# Fitting an antibody to a TrfB repressor domain

The starting design is an antibody Fv whose heavy chain (HC) and light chain (LC) sit across a patch of helices and loops on a bacterial TrfB transcriptional repressor protein domain-containing protein.

Target sequence: MTAEQFRLLRLQDTRIKPLNQWALHEIFVKGRSQRELAEELGINRSAMSQLVRKAWQRYLELPGNDTRLTTVTITIPAKYERALHAWVQDAHRLSNHPDQDKMT

Starting design: VH: EVQLVQSGAEVKKPGESLKISCKGSGYTSTVFFIGWVRQMPGKGLEWMGIILPNYGVIRYSPSFQGQVTISADKSITTAYLQWSSLKASDTAMYYCARFTNSEDDGLRQLWGQGTLVTVSS VL: DIVMTQTPLSSPVTLGQPASISCRSSQSLLDILGNIELSWLQQRPGQPPRLLIYEASNRASGVPDRFSGSGAGTDFTLKISRVEAEDVGVYYCMQELFWPYTFGGGTKVEIK

The predicted pose of the binder on its target:
């Protein structure tokens, strides 16, 4: 996560106390480990993990950051079926989650 | 023993500068902030600002932004509150406080003894 | 800023009798982790503030069990079950959720 993306979370307007906001910056922007920060803050690792997860959900809710998959049903002329499958396969690659080929 | 020791009382005239200190001792390496709290004569408590000394992160309460400067030394054991030009309305008791998120409640919150600042002509 | 409203402003109490102090916040103090970010502080005459209660109901280390805190959402109460002479002073609630942190106006407890 970039510093700009972190700022767009507007954590100062959230139910996250100041020291926890600082810890999230260290994790998401500076790449520090959750275990290290939990020890430094004096909180248990479960509370740190929950904090990180909740902040990550706010990031995914920003425009363009949602990586969740969806399923749609559409009707198209049959001559375009191969092009649609190719486009779907490319969309999976571009998400950096090339977990499988949908056709096989 | 964990404690915060503040610098001594000050008597100043309007327009003079002042820097008061808050020195901590006996802490662990747990992340903390040092904050400054004003108590005007016969009044309640109000937060002025906070600093995370290890990281140089500072936040001011809106009414104190631009009115005072909060800083810490390189050793991270001493925090400072300073005015470039004192006003008579700055006459107050000033407390420093150390806050952590620690679940060890004995270290959660510590207060200095206070520094009385008197500004009169 | 979160407004903290304390009542009463003054609580004269007969020695050995209970005292009760109310604090109301302008919005919920429940944080994202489910903790209530409300503290009670005691300021004895001529002394700095001292933490009594954190997270609405937890007594700080060394605080006598005659002090108890309760409440949730926006309404909080500090109780002293039997007031002693050493309990004279001003009591503040403080919210620790949104910067700037804010105090209630204080409640003076005194022996009548």
């Amino acid at each position: 996560m970039t510093a700009e993306q972190f700022r767009l979370l507007r954590l100062q307007d959230t139910r996250i106390k100041p020291l926890n906001q600082w810890a999230l910056h260290e994790i998401f922007v500076k790449g520090r480990s959750q275990r290290e920060l939990a020890e430094e803050l004096g909180i248990n690792r479960s509370a740190m993990s929950q904090l990180v997860r909740k902040a990550w959900q706010r990031y995914l809710e920003l425009p363009g950051n949602d990586t969740r998959l969806t399923t749609v049903t559409i009707t198209i002329p049959a001559k375009y079926e191969r092009a649609l499958h190719a486009w779907v396969q490319d969309a999976h690659r571009l998400s950096n989650h090339p977990d499988q080929d949908k056709m096989t | 023993e964990v404690q915060l020791v503040q610098s001594g009382a000050e008597v100043k005239k309007p327009g003079e500068s002042l820097k008061i200190s808050c020195k901590g001792s006996g802490y662990t390496s747990t992340v903390f902030f040092i904050g400054w709290v004003r108590q005007m004569p016969g009044k309640g408590l109000e937060w002025m600002g906070i600093i995370l000394p290890n990281y140089g992160v500072i936040r001011y309460s809106p009414s104190f932004q631009g009115q005072v400067t909060i800083s810490a030394d390189k050793s991270i054991t001493t925090a400072y509150l300073q005015w470039s030009s004192l006003k008579a309305s700055d006459t107050a008791m000033y407390y420093c406080a150390r806050f952590t998120n620690s679940e060890d409640d004995g270290l959660r919150q510590l207060w200095g003894q206070g520094t009385l600042v008197t500004v009169s002509s | 800023d979160i407004v903290m409203t304390q009542t009463p402003l003054s609580s004269p109490v007969t020695l050995g009798q209970p005292a009760s102090i109310s604090c109301r916040s302008s919005q919920s103090l429940l944080d994202i982790l489910g903790n209530i970010e409300l503290s009670w502080l005691q300021q004895r005459p001529g002394q700095p503030p001292r933490l009594l209660i954190y997270e609405a109901s937890n007594r700080a280390s060394g605080v006598p069990d005659r002090f108890s805190g309760s409440g949730a959402g926006t309404d909080f109460t500090l109780k002293i079950s039997r007031v002693e002479a050493e309990d004279v002073g001003v009591y503040y609630c403080m919210q620790e959720l949104f910067w700037p942190y804010t105090f209630g106006g204080g409640t003076k407890v005194e022996i009548k």

Structures and binding changes alike come from a prediction model's assessment of each interface, not from measurement. Antibody residues are marked HC or LC and numbered sequentially along each chain; unmarked residues belong to the target.

HC V31, HC F33, HC L52 and HC Y55 cover a largely nonpolar surface around L19, W22 and L41, while HC N101 hydrogen-bonds to K17 and N20. The light chain follows the stretch from T14 to P18, forms a salt bridge from LC E37 to K17, and reaches the helix bearing Q50, L51 and K54. Each trial modifies the baseline, the best design so far.

## The first light-chain loop and the third heavy-chain loop

Problem 1. LC I32 packs against I16 and K54 and shares a backbone hydrogen bond with R15. What does the smaller side chain of LC I32V do?

Solution. The variant is predicted to bind better and becomes the baseline. Valine keeps those contacts and also packs against R15. It retains isoleucine's branching with one carbon fewer, which may let the loop sit closer.

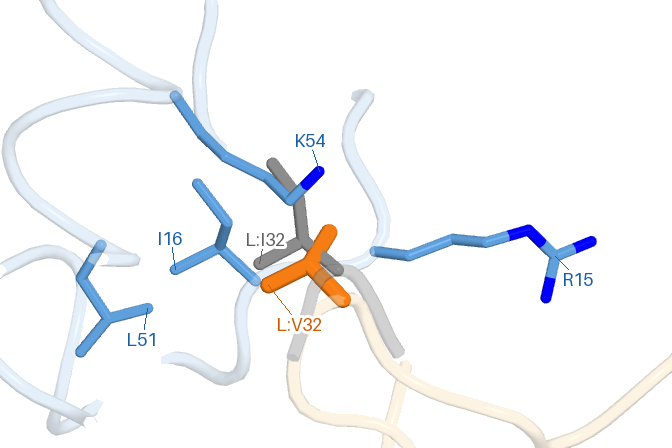
LC I32V beside R15, I16, L51 and K54, with the old side chain gray, the new one orange and target residues blue. Only one of the repeated predictions is pictured each time, with dashes for its possible hydrogen bonds; the text follows the consensus of the predictions, so the two can differ.

Problem 2. LC L33 rests against A47, Q50 and L51. How does LC L33M fare?

Solution. It scores below the baseline and is dropped. The model cannot place this variant reliably, so its contacts are unknown. Flexible methionine may fit the helix less well than branched leucine.

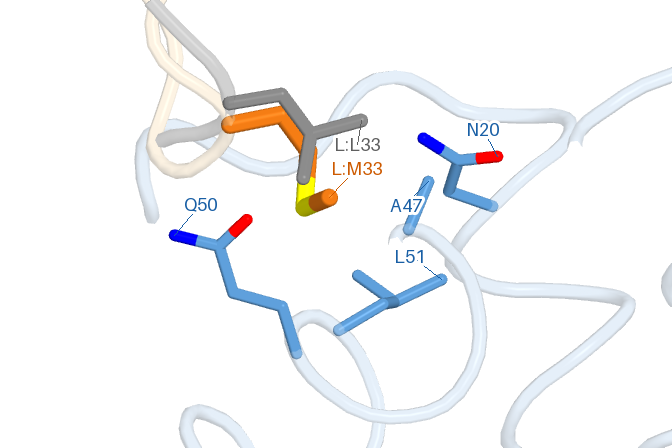
LC L33M beside N20, A47, Q50 and L51.

Problem 3. HC E103 has no stable target contact, and the backbone of LC L30 hydrogen-bonds to R15. What follows from HC E103R + LC L30V?

Solution. The modelled interface improves, and both substitutions are kept. HC R103 grazes L41 and G42, LC V30 keeps the backbone bond, and HC F33 and HC V57 gain packing on L19 and W22, respectively. Removing a negative charge near E40 may help, but this trial does not separate the substitutions.

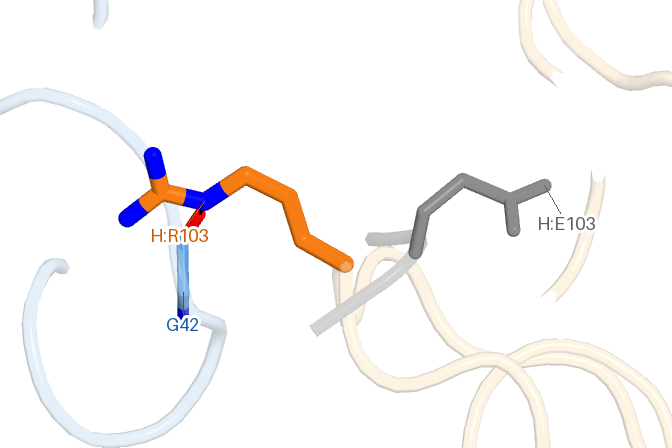
HC E103R beside G42.

Problem 4. HC T100 brushes L19, while LC L97 lies against R15 and K17. What happens with HC T100I + LC L97D?

Solution. Predicted binding is greatly reduced, and neither is kept. No reliable pose emerges. Although aspartate complements the charges of arginine and lysine, it may sacrifice packing along their long carbon chains; the added bulk of HC I100 could also be responsible.

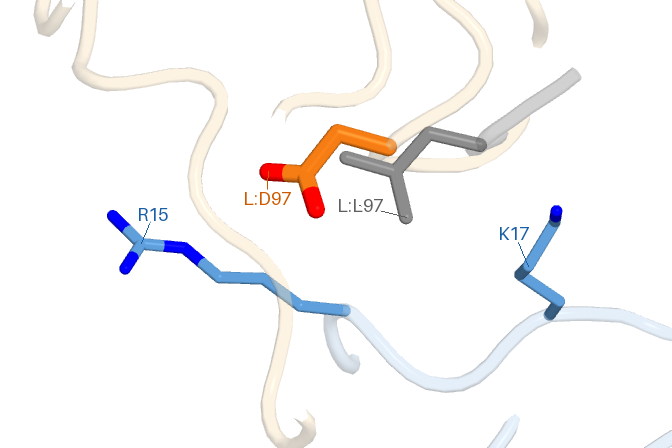
LC L97D beside R15 and K17.

## The helices bearing L41 and L51

Problem 5. HC T30 hydrogen-bonds to R32 and E40, and its backbone also bonds to E40. What is the effect of HC T30I?

Solution. It scores above the baseline and replaces it. Isoleucine gives up those bonds and packs against L41. HC V31 gains a backbone bond with E40 and joins HC L52 on L19, while HC V57 leaves W22. The loop appears to resettle so that nonpolar packing outweighs the lost polar contacts.

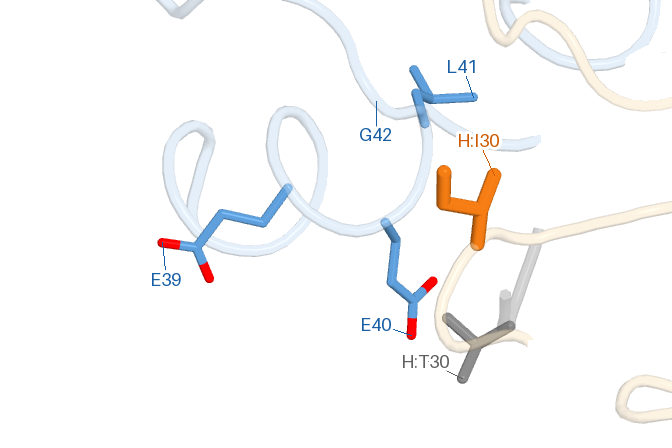
HC T30I beside E39, E40, L41 and G42, with the old binder overlaid on the new pose.

Problem 6. LC L33 still covers A47, Q50 and L51. How does the small, polar side chain of LC L33S compare?

Solution. The modelled interface deteriorates sharply, so leucine stays. Serine only skims A47 and L51, and a hydrogen bond from HC R59 to Q21 disappears. Taken with the methionine result, this suggests that the helix favors both leucine's nonpolar bulk and its shape.

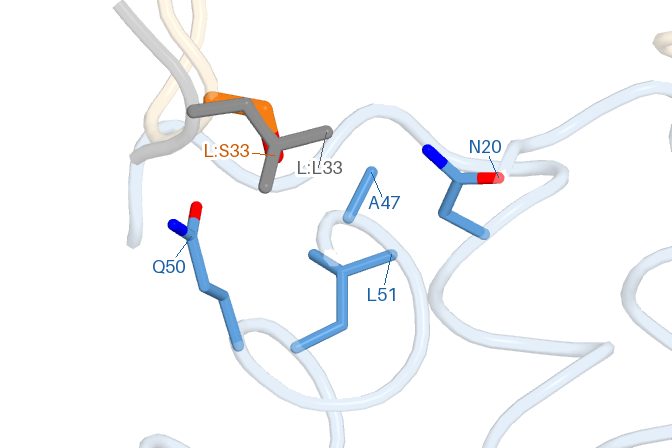
LC L33S beside N20, A47, Q50 and L51.

## Around K17 and P18

Problem 7. LC Y101 packs against P18. What does LC Y101K do?

Solution. It is predicted to bind far worse and is discarded. Lysine finds no lasting contact, while HC V31 loses L41, HC F33 loses L19 and HC R59 loses Q21. Aromatic rings pack well against proline, and a flexible positive side chain near K17 is probably a poor replacement.

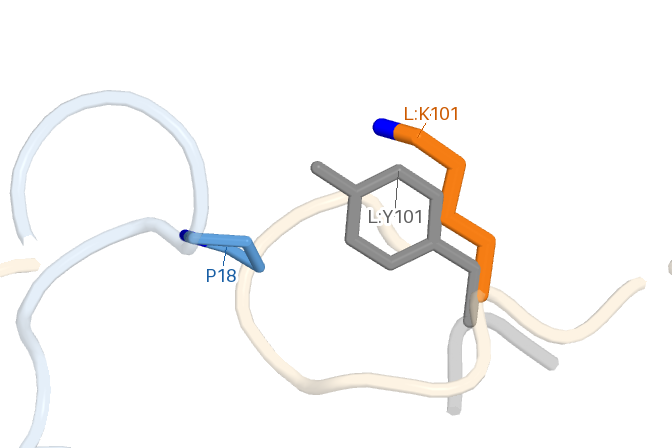
LC Y101K beside P18.

Problem 8. HC F99 grazes L19, LC E37 packs and forms a salt bridge with K17, and LC Y101 meets P18. What comes of HC F99L + LC E37D + LC Y101F?

Solution. Predicted binding is improved, and all three carry forward. HC L99 has no stable contact, while LC D37 and LC F101 preserve their predecessors' interactions. LC E96 gains a salt bridge with K17, and HC F33 reaches P18. The tyrosine hydroxyl seems dispensable, and the site may close more snugly around K17, but no single substitution can take the credit.

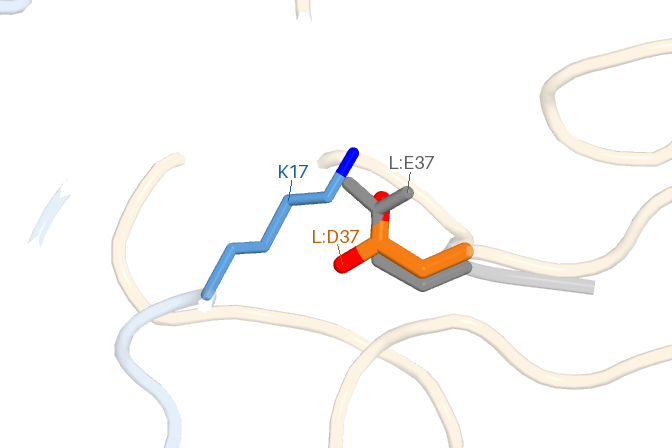
LC E37D beside K17.

Problem 9. HC S29 brushes E40, LC N35 has no stable contact, and LC E96 pairs with K17. How does HC S29K + LC N35K + LC E96D fare?

Solution. The modelled interface improves, making this the baseline. Neither lysine adds a contact, and LC D96 keeps the salt bridge. HC S102 and HC R103 gain backbone bonds with L41 and G42, respectively, and HC R103 packs against I43, although HC R59 loses Q21. Better seating of the third heavy-chain loop may explain the gain; which substitution causes it is unclear.

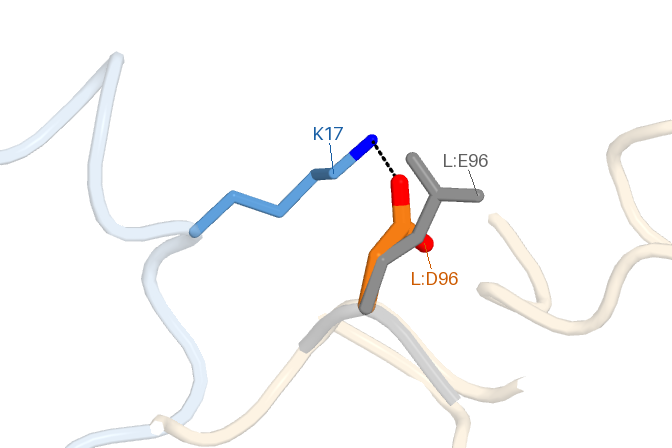
LC E96D beside K17.

## From L19 and W22 to the G42 loop

Problem 10. HC F32 makes only glancing contact with L19. What does adding a hydroxyl through HC F32Y do?

Solution. Predicted binding is essentially unchanged, and the baseline stays. Tyrosine touches L19 just as lightly, so the hydroxyl probably has little to engage.

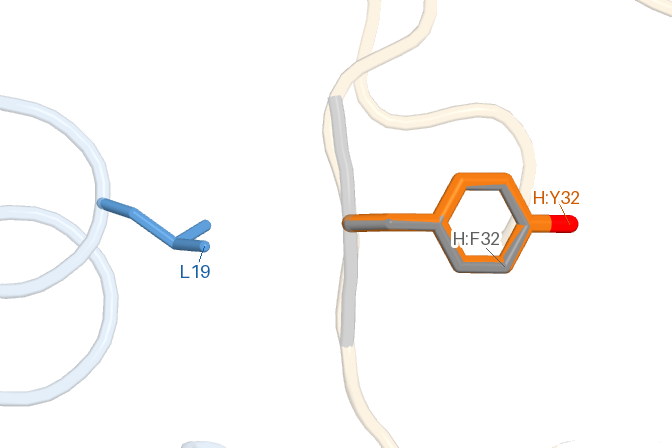
HC F32Y beside L19.

Problem 11. HC F33 covers P18 and L19, HC L52 covers L19 and W22, and LC L29 grazes R15. What follows from HC F33V + HC L52D + LC L29P?

Solution. The variant scores far below the baseline and is dropped. HC V33 keeps only L19, HC D52 keeps only W22, and LC P29 has no stable contact. HC Y55 trades a hydrogen bond with E40 for one with E26, and HC I30 and HC N101 lose packing. Smaller side chains and a charge on the nonpolar patch are plausible causes, though proline may also distort its loop.

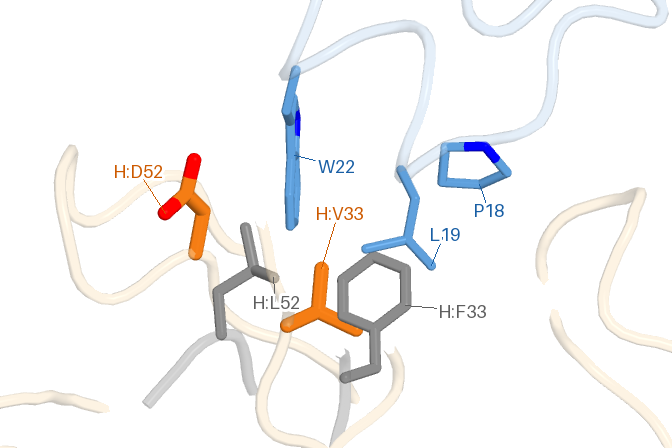
HC F33V + HC L52D beside P18, L19 and W22.

Problem 12. HC R103 shares a backbone bond with G42 and lies against I43 and N44; HC G106 has no stable contact. What happens with HC R103S + HC G106S?

Solution. It scores about level with the baseline, which is retained. HC S103 loses the packing but keeps the backbone bond and adds a side-chain hydrogen bond to the G42 backbone. HC S106 finds no partner. The new bond may offset the lost packing, so arginine seems optional.

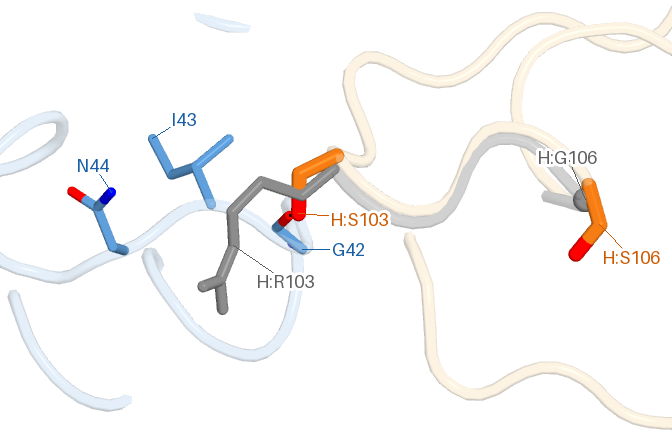
HC R103S + HC G106S beside G42, I43 and N44.

Problem 13. HC V31 packs among L19, W22, E40 and L41 and bonds to the E40 backbone. HC Y55 touches W22 and hydrogen-bonds to E40, while HC N101 bonds to K17 and N20 and packs against K17 and L19. What does HC V31P + HC Y55K + HC N101S do?

Solution. Predicted binding is reduced, and none is kept. HC P31 loses L19 and the backbone bond, HC K55 has no stable contact, and HC S101 only skims L19, L41 and I43. HC P53 takes over from HC L52 on L19 and W22. Lost hydrogen bonds probably contribute: proline has no backbone NH to donate, and serine has less reach than asparagine.

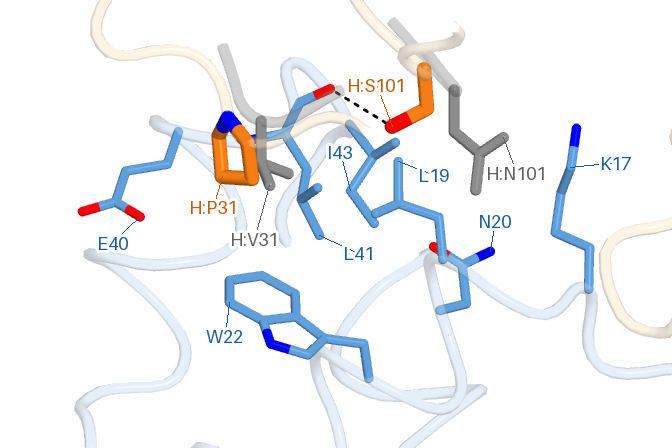
HC V31P + HC N101S beside K17, L19, N20, W22, E40, L41 and I43.

## Across the site from L41 to R15

Problem 14. HC T100 brushes L19, HC S102 shares a backbone bond with L41, and LC F101 rests on P18. How does HC T100P + HC S102R + LC F101L compare?

Solution. It is predicted to bind far worse and is set aside. HC P100 still brushes L19, but HC R102 loses the backbone bond and puts a positive charge near K17. LC L101 leaves P18, and HC I30 and HC V31 lose packing. Repulsion and the missing ring may both contribute; the latter would agree with trial 7.

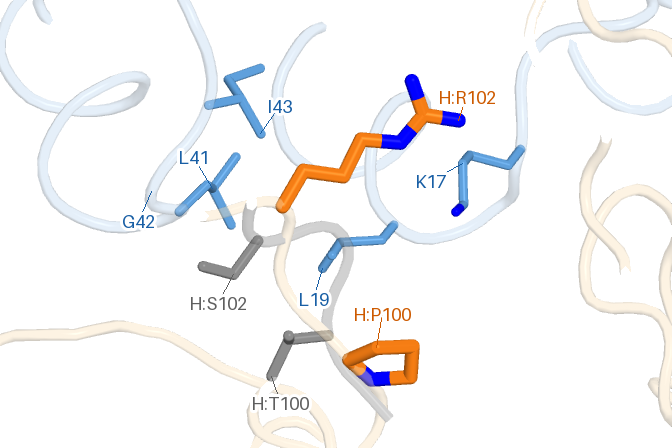
HC T100P + HC S102R beside K17, L19, L41, G42 and I43.

Problem 15. HC T100 grazes L19, HC R103 engages G42, I43 and N44, and LC V32 meets R15, I16 and K54. What comes of HC T100D + HC R103E + LC V32I?

Solution. The modelled interface deteriorates, so the baseline stands. HC D100 and LC I32 keep the same contacts, but HC E103 only brushes G42. The backbone bonds of HC V31 and HC S102 disappear, and HC I30 shifts from L41 to E40. Added negative charge may unsettle the loops near E40, and reversing trial 1 may add to the cost.

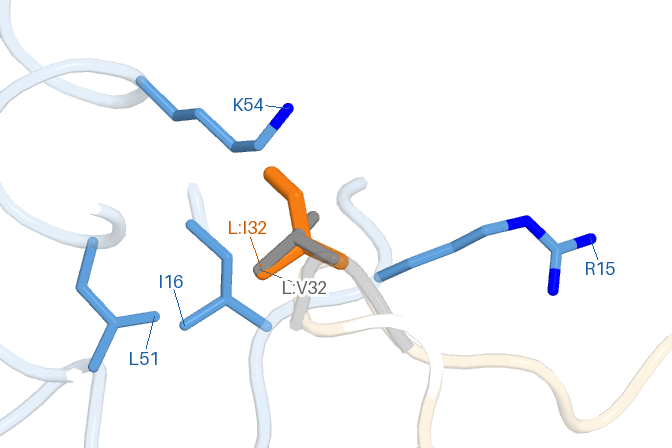
LC V32I beside R15, I16, L51 and K54.

Problem 16. HC V31 sits among L19, W22, E40 and L41, and HC Y55 spans W22 and E40. What is the effect of HC V31N + HC Y55F?

Solution. The pair scores far below the baseline and is discarded. HC N31 merely grazes W22 and E40, while HC F55 packs against W22 and H25. Neither retains its hydrogen bond with E40, and HC I30, HC L52 and HC N101 lose packing. Polar asparagine probably suits this nonpolar patch poorly, though the missing tyrosine hydroxyl may matter too.

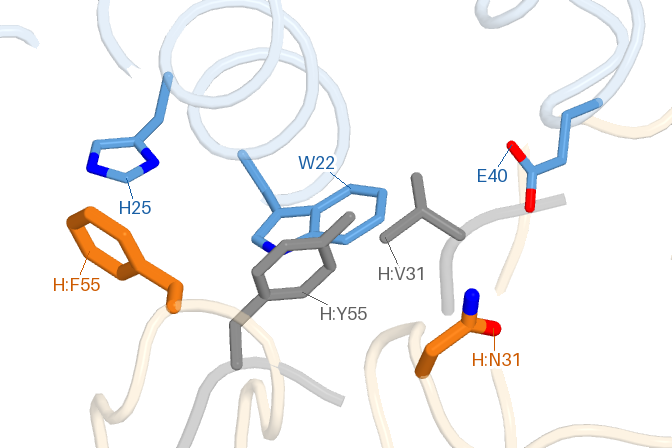
HC V31N + HC Y55F beside W22, H25 and E40, with the old binder overlaid on the new pose.

Problem 17. HC N101 hydrogen-bonds to K17 and N20 and packs against K17 and L19. What does the large ring of HC N101W do?

Solution. The variant is predicted to bind worse, so asparagine stays. Tryptophan keeps the packing but loses the hydrogen bonds; HC S102 also loses its bond with L41, and HC R103 leaves I43. A compact amide seems to satisfy the polar partners while leaving room for the loop to settle.

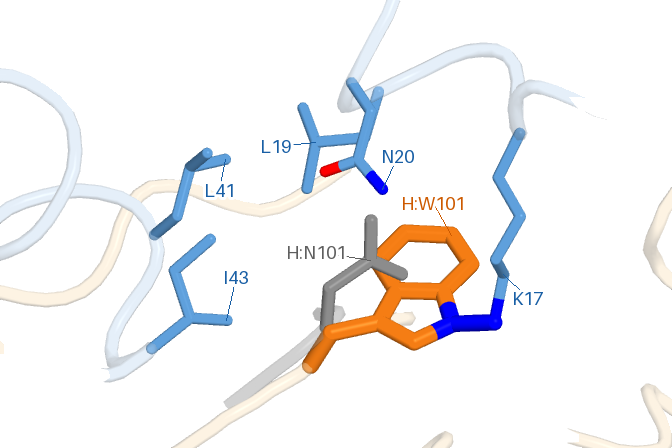
HC N101W beside K17, L19, N20, L41 and I43.

Problem 18. LC V30 hydrogen-bonds to R15 through its backbone. What happens when LC V30L restores the original residue?

Solution. Predicted binding is about unchanged, and valine is retained. Leucine makes the same backbone bond, so the side chain appears to matter little. This points to HC E103R as the likelier source of the gain in trial 3, although the surrounding design has since changed.

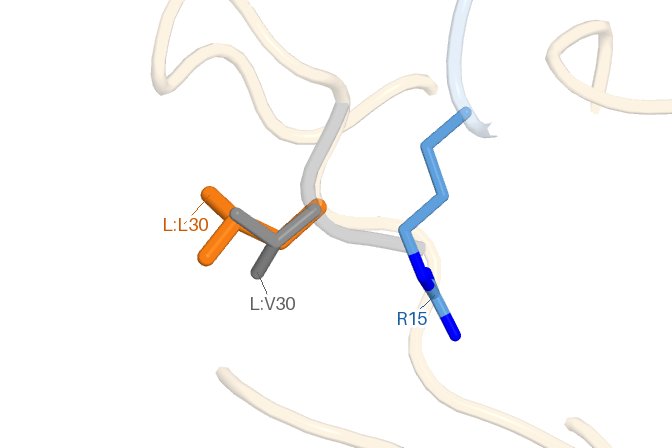
LC V30L beside R15.

## The whole interface

The best design is the baseline set in trial 9, which has a confidently modelled interface and is predicted to bind far better than the start. It carries HC S29K + HC T30I + HC F99L + HC E103R + LC L30V + LC I32V + LC N35K + LC E37D + LC E96D + LC Y101F.

Final design: VH: EVQLVQSGAEVKKPGESLKISCKGSGYTKIVFFIGWVRQMPGKGLEWMGIILPNYGVIRYSPSFQGQVTISADKSITTAYLQWSSLKASDTAMYYCARLTNSRDDGLRQLWGQGTLVTVSS VL: DIVMTQTPLSSPVTLGQPASISCRSSQSLVDVLGKIDLSWLQQRPGQPPRLLIYEASNRASGVPDRFSGSGAGTDFTLKISRVEAEDVGVYYCMQDLFWPFTFGGGTKVEIK

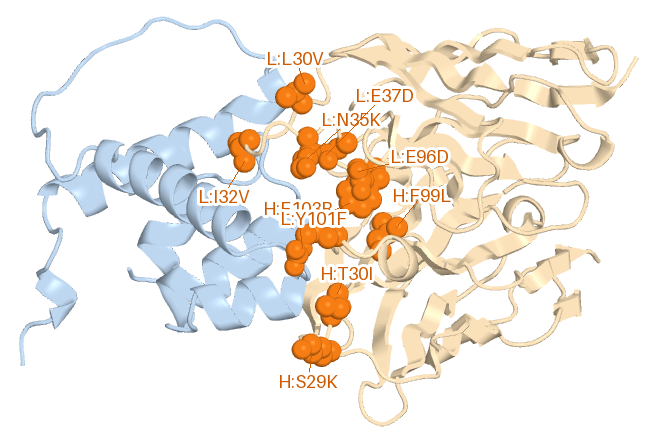
The final complex, with the target pale blue, the binder pale orange and side chains that differ from the start shown as orange spheres.

The predictions favor a nonpolar cover over P18, L19, W22 and L41, supplied by HC I30, HC V31, HC F33, HC L52 and HC Y55, with an aromatic ring at LC 101. On the other flank, they favor compact valine at LC 32 and leucine at LC 33 against the L51 helix.

Around K17, the favored arrangement combines short acidic side chains at LC 37 and LC 96, leucine packing at LC 97, and a hydrogen-bonding asparagine at HC 101. Positions that bond mainly through the backbone can allow some choice: valine or leucine at LC 30, and arginine or serine at HC 103.

The predictions disfavor methionine or serine at LC 33, tryptophan at HC 101, and loss of the ring at LC 101. With less certainty, because those substitutions come in groups, they also argue against polar or charged replacements on the nonpolar patch, positive charge at HC 102 near K17, and acids at HC 100, HC 103 or LC 97.